Designing a minibinder against Streptomyces alpha-amylase

This site poses a problem of mixed chemistry. Its strands and loops place tyrosine and tryptophan rings, prolines and valines among charged side chains and backbone polar groups. A binder has to cover nonpolar surface while finding partners for any polar groups it shields from water.

The target is a Streptomyces alpha-amylase, possibly just one domain, with this sequence: MAVLTTAGAAAAAPAAGEGESAPGCVQYAATWRYTHVTNACDTAYRLTVEYTDGTAVPCRDAQPGATVTFPGYGPGGNGVLRVRLCQPPR

The starting design is a 91-residue minibinder: GYRKLGLLYLEITKNNVTYEVYAWYYYDEDSGNQYADIIVIDENDKDVAGDVTVKIKPGKDAEKEAEKKMKEIADKAIAKAIAAAEAAKAQ

Structure prediction before any mutation:
Amino acid sequence: MAVLTTAGAAAAAPAAGEGESAPGCVQYAATWRYTHVTNACDTAYRLTVEYTDGTAVPCRDAQPGATVTFPGYGPGGNGVLRVRLCQPPR
Amino acid sequence: GYRKLGLLYLEITKNNVTYEVYAWYYYDEDSGNQYADIIVIDENDKDVAGDVTVKIKPGKDAEKEAEKKMKEIADKAIAKAIAAAEAAKAQ
């Protein structure tokens, strides 16, 4: 069953601009199509990407050693601002 | 230049696999065309849609048109990915 989450403008990350930046062991590589976030830490984190245009994406869990792919910054003058912690994993 | 209009998110679960679907939709100021870039991320963190950009109907309904395209593309990409996985198991 397909579940549509019609957040319109990225409602799942309401604290964009709040919260902590991810630790330095969380690394990312961004292109216009993909932002690949790698959790090279020993701790699982729940992460999101903040973009310079103010859009946000839903938070996703990243296990130690995992790479999680988020949308890129897209065409135009946008960019990735940072990877942010959402909420500690349980 | 391009002007970003928004970002949509959708989860689809099929055969116990949850796919993360995203669509950036934007306006090309030079042509007047609107587009959506769609990615469909599987459980192995791979984009099974493969660098999809589609043209969407211009106008104030861009969000609805992008949503329509993202569902259409995701359904096709997921079906293709499932078929490819089944073929690989048969080898």

All structures and outcomes here are unverified predictions, computed rather than measured. Each trial alters the parent sequence, meaning the best design so far, and is compared with it.

1. Problem: What is the expected affinity change for p.Glu63Asp? Solution: None to speak of. This substitution shortens an acidic side chain in the binder's helix, and neither form holds a steady contact with the target. Elsewhere, binder Leu7 settles against target Pro71 without evident benefit. The starting design remains the parent sequence.

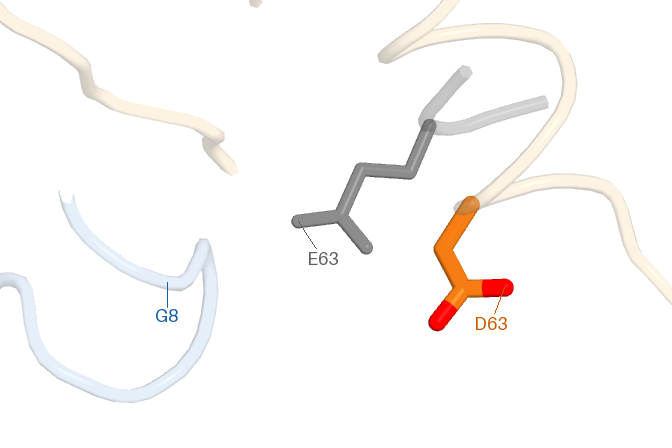
The p.Glu63Asp site near target Gly8, with the old side chain in gray, the new one in orange and target residues in blue. The close-ups each come from a single predicted structure, whose polar contacts are dashed; a bond that most other predictions lack is treated as absent in the text.

2. Problem: Does p.Lys71Phe leave predicted binding better or worse? Solution: Neither; it looks about equal. Lys71, in the binder's helix, rests against target Leu4. A phenyl ring might seem a natural partner for leucine, but it finds no lasting contact. The Leu4 contact appears dispensable, and the parent sequence keeps lysine.

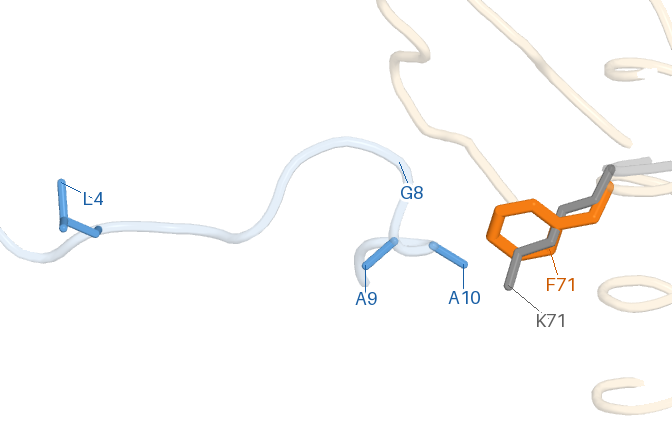
The p.Lys71Phe substitution with target Leu4, Gly8, Ala9 and Ala10.

3. Problem: Do p.Leu7Tyr, p.Leu8Lys and p.Trp24Phe together strengthen or weaken the modelled complex? Solution: They weaken it. The binder shifts, and on its first strand Tyr7 reaches target Ala13 and Pro58, where leucine only grazed Ala56, Val57 and Pro71. Binder position 8 makes no steady contact either way. On the second strand, Phe24 keeps target Pro71 and adds Val57, but loses Thr55 and the hydrogen bond to the Gly72 backbone. Phenylalanine lacks tryptophan's ring NH, a plausible cause, though no substitution is tested alone. All are discarded.

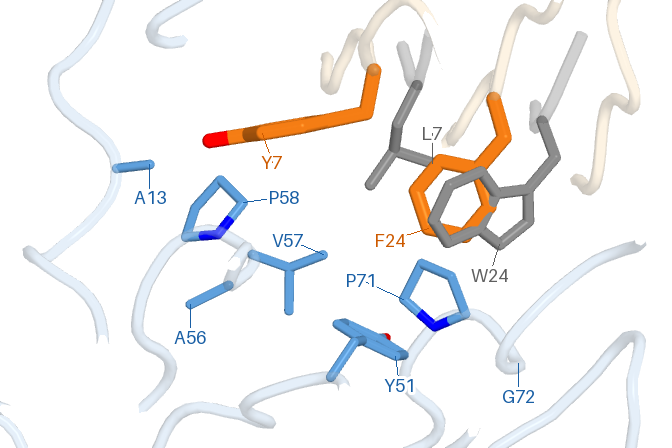
The p.Leu7Tyr and p.Trp24Phe substitutions with target residues including Ala13, Val57, Pro58, Pro71 and Gly72.

4. Problem: Is the variant with p.Leu8Tyr, p.Tyr26Leu and p.Asp45Leu predicted to bind more tightly? Solution: No; it is expected to bind far more weakly. No reliable arrangement of the complex emerges, so new contacts cannot be read. In the parent sequence, Leu8 has no steady partner, second-strand Tyr26 lies against target Pro75, and loop residue Asp45 touches target Val68 and hydrogen bonds to the side chain and backbone of Thr69. A leucine side chain cannot form such bonds, which may explain part of the loss. None is kept.

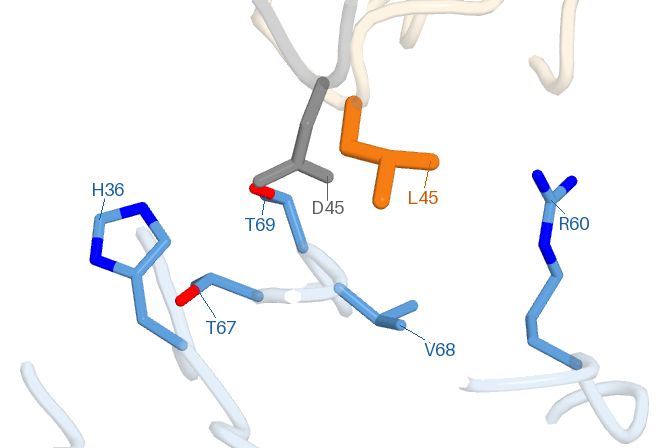
The p.Asp45Leu substitution with target His36, Arg60, Thr67, Val68 and Thr69.

5. Problem: Is p.Asp37Glu a gain, a loss or neutral for predicted binding? Solution: Neutral. On the binder's third strand, Asp37 only brushes target Trp32, Arg33 and Pro75. The longer glutamate leans on Trp32 and forms a salt bridge with Arg33. The cost of pulling charges out of water may cancel the benefit, and aspartate stays.

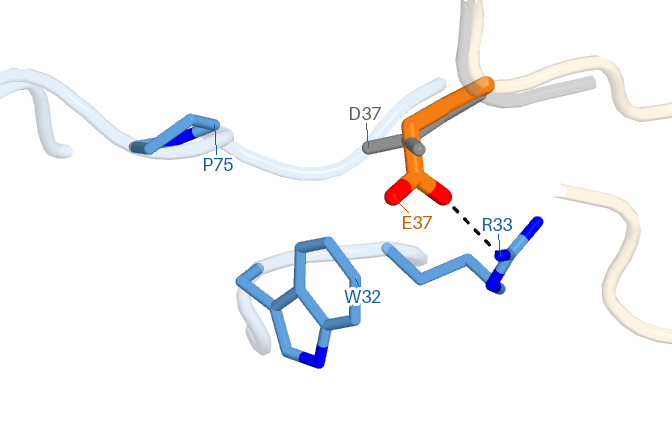
The p.Asp37Glu substitution with target Trp32, Arg33 and Pro75.

6. Problem: Is p.Ile41Met harmful or helpful in the model? Solution: Neither, apparently. At this third-strand position, branched isoleucine and flexible methionine both cover target Thr69, suggesting that either nonpolar shape serves. Binder Asp37 also picks up contact with target Trp32. The parent sequence is unchanged.

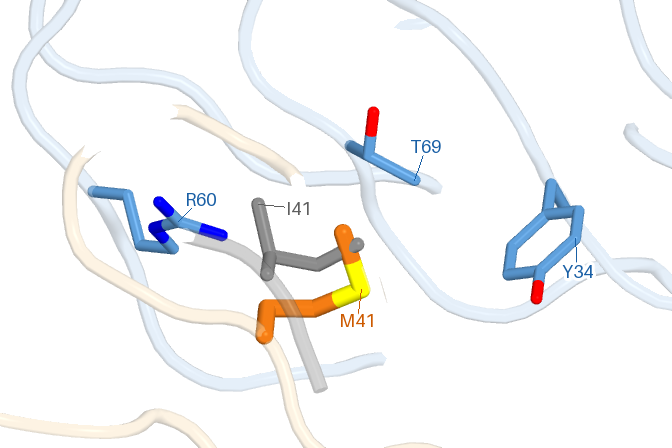
The p.Ile41Met substitution with target Tyr34, Arg60 and Thr69.

7. Problem: What affinity change is expected from p.Ile12Val, p.Tyr26Phe and p.Lys71Asp together? Solution: Essentially none. The smaller Val12 on the binder's first strand lets go of target Ala2, and Asp71 in the helix lets go of target Leu4. Binder Phe26 still lies against target Pro75, so the ring seems sufficient there without its hydroxyl. The set is not adopted.

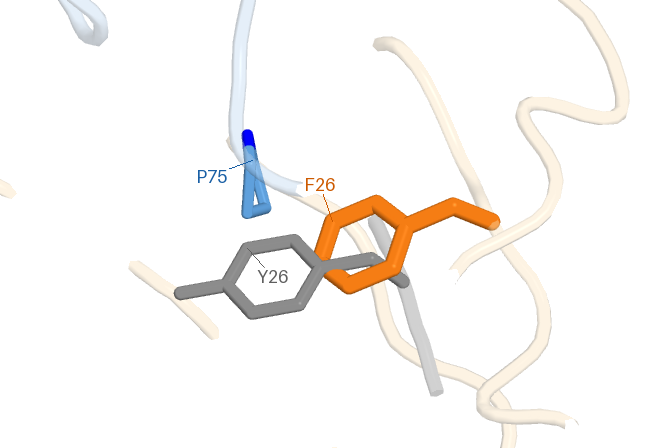
The p.Tyr26Phe substitution with target Pro75.

8. Problem: Does p.Asp45Asn make the binder's predicted hold on the target better or worse? Solution: Better. Aspartate in this binder loop hydrogen bonds to target Thr69 and touches Val68 and Thr69. Asparagine hydrogen bonds to target Arg60 and the backbones of Thr67 and Thr69, and rests against Thr67 and Val68; its own backbone also bonds to Thr69. An amide can donate as well as accept hydrogen bonds, which probably suits this stretch of backbone better than a carboxylate does. This variant becomes the parent sequence.

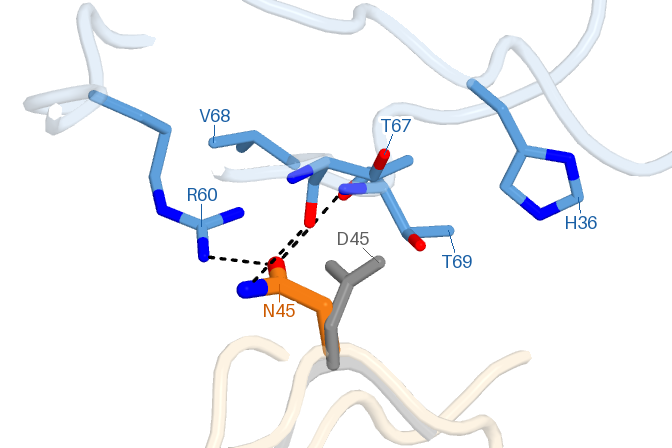
The p.Asp45Asn substitution with target His36, Arg60, Thr67, Val68 and Thr69.

9. Problem: Does p.Leu10Ala strengthen or weaken the predicted complex? Solution: It does neither. Leu10, on the binder's first strand, touches target Leu4 in the starting design but has no steady partner in the current parent sequence. Trimming it to alanine therefore removes no stable contact. Leucine is retained.

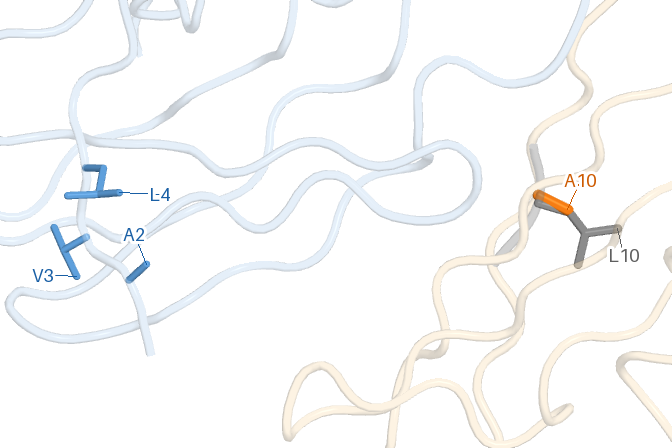
The p.Leu10Ala substitution with target Ala2, Val3 and Leu4.

10. Problem: Is the p.Asp51Trp variant expected to bind more tightly? Solution: No, predicted binding is essentially unchanged. This binder loop position trades a salt bridge with target Arg33 for ring contact with Trp32 and Arg33, and the binder moves. Its Lys4 exchanges a salt bridge with target Asp53 for a hydrogen bond to the Tyr73 backbone, its Trp24 leaves target Pro71 for target Tyr51, and its Ile39 loses target Arg33. Gains and losses seem to balance, and aspartate stays.

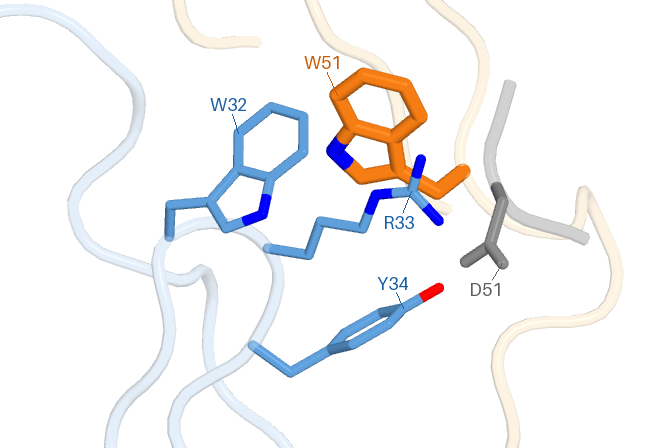
The p.Asp51Trp substitution with target Trp32, Arg33 and Tyr34.

11. Problem: Should p.Glu67Gly be labelled a predicted gain, loss or neutral change? Solution: Neutral. Neither residue at this helix position steadily touches the target. Glycine tends to loosen helices, and the binder does shift, its Trp24 slipping off target Pro71, but with no clear penalty. The substitution is not kept.

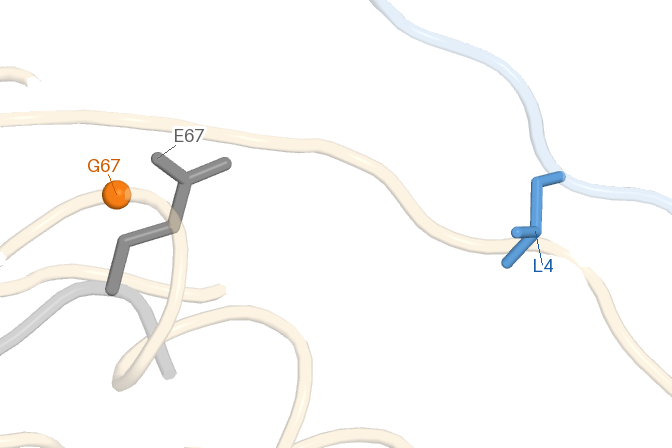
The p.Glu67Gly substitution with target Leu4.

12. Problem: Is the combination of p.Glu20His, p.Glu29Tyr and p.Asp51Tyr predicted to be harmful or helpful? Solution: Helpful, apparently. Second-strand His20 lies against target Arg60 as glutamate did, and loop position 29 stays off the interface. Binder Tyr51 gives up the salt bridge to target Arg33 but spreads across Trp32, Arg33 and Tyr34. As the binder shifts, its Lys4 gains target Gly74 and a hydrogen bond to the Tyr73 backbone, and its Leu8 meets target Ala10. Binder Trp24 loses target Pro71, while binder Ile39 and the Val52 backbone release target Arg33. Broader ring contact may contribute, but tryptophan at 51 brings no gain, and no single substitution can be credited. All three enter the parent sequence.

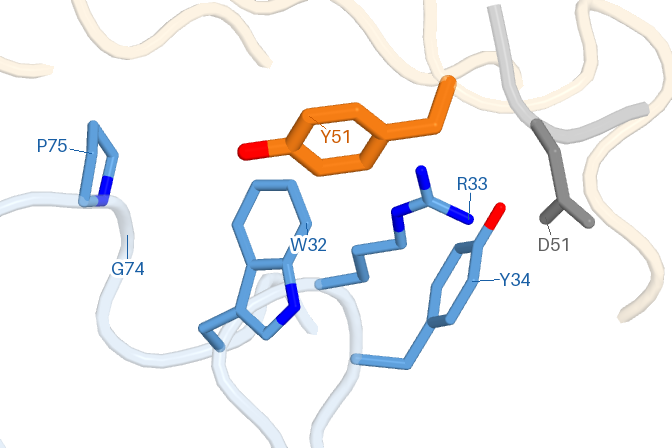
The p.Asp51Tyr substitution with target Trp32, Arg33, Tyr34, Gly74 and Pro75.

13. Problem: What is the expected affinity change for p.Gln34Ser? Solution: Nothing appreciable. Both polar side chains sit away from the target on the binder's third strand. Binder Leu8 loses touch with target Ala10, which suggests that this contact matters little. Glutamine stays.

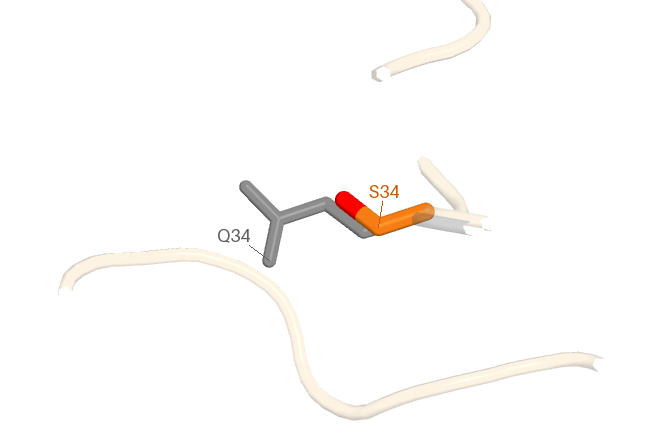
The p.Gln34Ser substitution, with no target residue near enough to draw.

14. Problem: Do p.Glu11Ile, p.Asp47Met and p.Asp75Glu leave predicted binding better or worse? Solution: Far worse. First-strand Glu11 only skims target Thr6 and Ala7, while isoleucine has no steady contact; helix position 75 has none in either form. In a binder loop, Met47 still touches target Tyr34 but loses aspartate's hydrogen bond to it. Binder Lys4 also releases target Tyr73 and Gly74, and binder Leu7 leaves target Thr55. In return, binder Trp24 reaches target Gly74 and binder Tyr51 bonds to the target's Arg33 backbone. Losing the polar partner for Tyr34 is a likely, but unisolated, cause. The set is dropped.

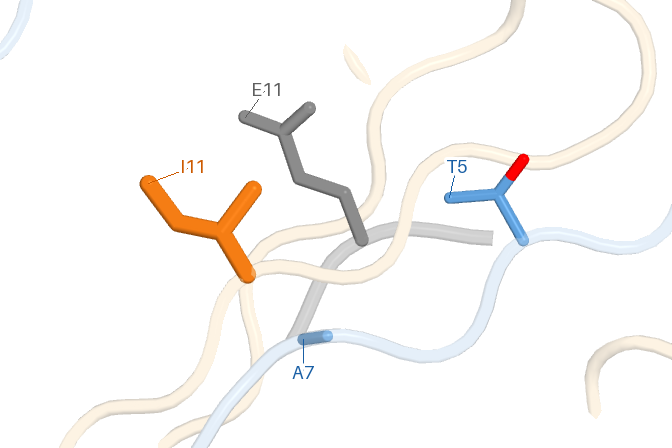
The p.Glu11Ile substitution with target Thr5 and Ala7.

15. Problem: Does p.Lys14Arg strengthen or weaken the computed complex? Solution: Neither. The substitution preserves a positive charge on the binder's first strand, and neither side chain holds on to the target, so arginine's extra hydrogen-bonding capacity seems to go unused. The parent sequence keeps lysine.

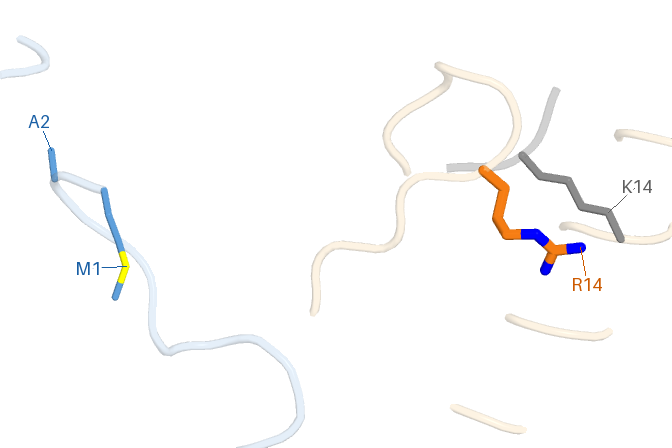
The p.Lys14Arg substitution with target Met1 and Ala2.

16. Problem: Does the p.Ile73Val variant bind more tightly in the model? Solution: No, modelled binding is about the same. Valine is one carbon smaller than isoleucine, and both sit in the binder's helix, clear of the target. Isoleucine remains.

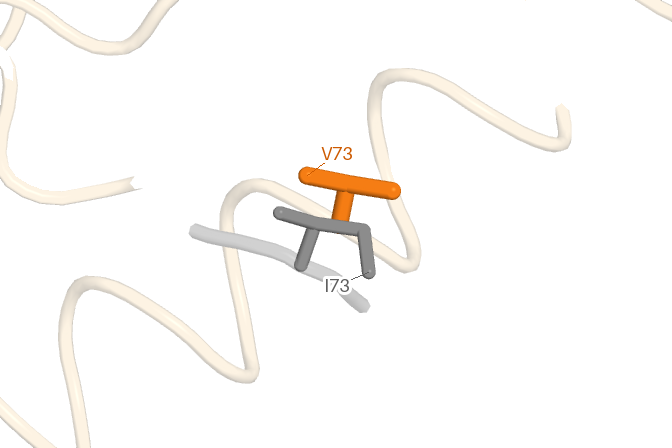
The p.Ile73Val substitution, with no target residue close enough to show.

17. Problem: Do p.Tyr22His, p.Tyr51Leu and p.Glu67Asp amount to a predicted gain, a loss or no change? Solution: A large loss. Second-strand Tyr22 spans target Val57 and Pro71, whereas the smaller histidine reaches only Pro71. Binder Leu51 keeps target Arg33 but loses Trp32 and Tyr34, and helix position 67 stays out of contact. The binder shifts, bringing its Leu7 and Tyr9 onto target Pro71 and its Trp24 onto target Gly74. Meanwhile its Lys4, Leu8 and Trp24 lose target Gly74, Ala10 and Tyr51, respectively. Reduced aromatic coverage at either or both sites probably contributes. None is carried forward.

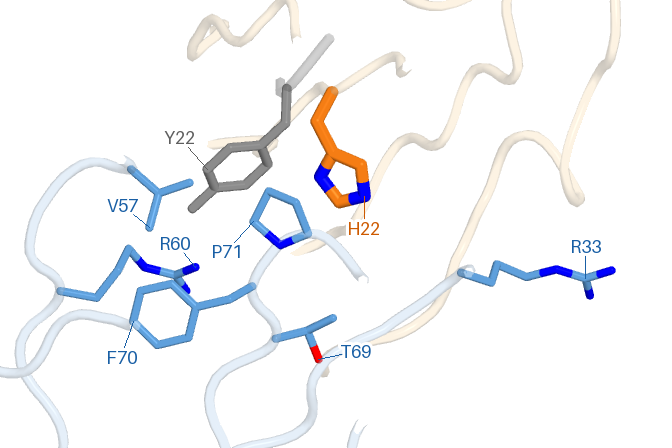
The p.Tyr22His substitution with target residues including Val57, Arg60, Thr69 and Pro71.

18. Problem: Taken together, are p.Leu7Met, p.Tyr22Ile and p.Asp75Tyr expected to be harmful or helpful? Solution: Very harmful, apparently. First-strand Met7 keeps target Val57 but loses Thr55, second-strand Ile22 keeps target Pro71 but loses Val57, and helix position 75 still has no partner. Binder Trp24 also leaves target Thr55, while binder Lys4 bonds to that threonine and abandons Tyr73 and Gly74. As in trial 17, a smaller residue at 22 fails to span the nonpolar patch, which implicates the loss of tyrosine without isolating it. The parent sequence stands.

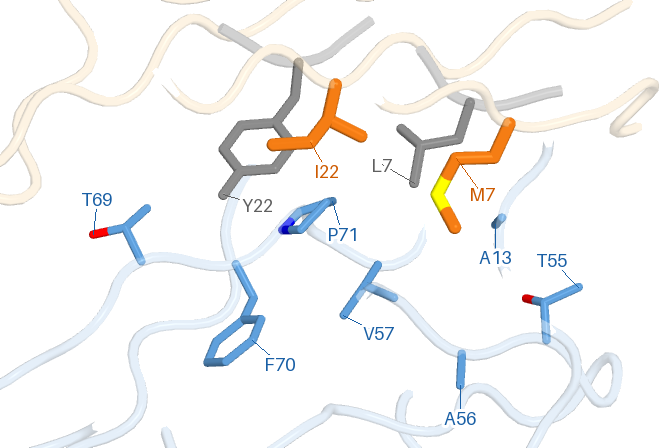
The p.Leu7Met and p.Tyr22Ile substitutions with target residues including Thr55, Ala56, Val57 and Pro71.

The best design comes from trial 12 and carries p.Glu20His, p.Glu29Tyr, p.Asp45Asn and p.Asp51Tyr. It is predicted to bind far better than the starting design, with a confidently modelled interface.

Its sequence is: GYRKLGLLYLEITKNNVTYHVYAWYYYDYDSGNQYADIIVIDENNKDVAGYVTVKIKPGKDAEKEAEKKMKEIADKAIAKAIAAAEAAKAQ

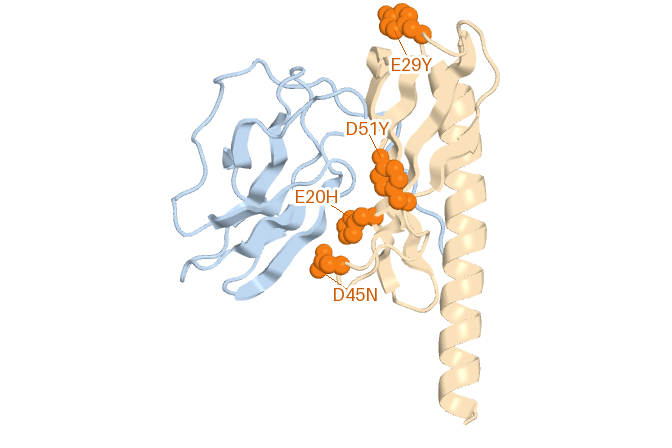
The final complex, with the target in pale blue, the binder in pale orange and side chains that differ from the start as orange spheres.

For this target, the predictions favor a sheet of aromatic and other nonpolar side chains supported by well-placed polar groups. Binder Tyr22 spans target Val57 and Pro71, while binder Trp24 covers target Tyr51, Thr55 and Tyr73 and hydrogen bonds to the Gly72 backbone. Binder position 26 offers a ring, tyrosine or phenylalanine, to target Pro75, and position 41 offers isoleucine or methionine to target Thr69. Binder Tyr51 lies across target Trp32, Arg33 and Tyr34, although its benefit appears only alongside His20 and Tyr29.

Among polar groups, the clearest predicted preference is for asparagine at binder position 45, facing the target backbone at Thr67 and Thr69. Binder Asp47 supplies a hydrogen bond to target Tyr34, and binder Lys4 engages target Asp53, Tyr73 and Gly74. The predictions argue against nonpolar replacements at binder positions 45 and 47 and smaller side chains at 22 and 24, though each warning comes from combined substitutions. They show little to gain from an added salt bridge to target Arg33, or from the helix positions tried.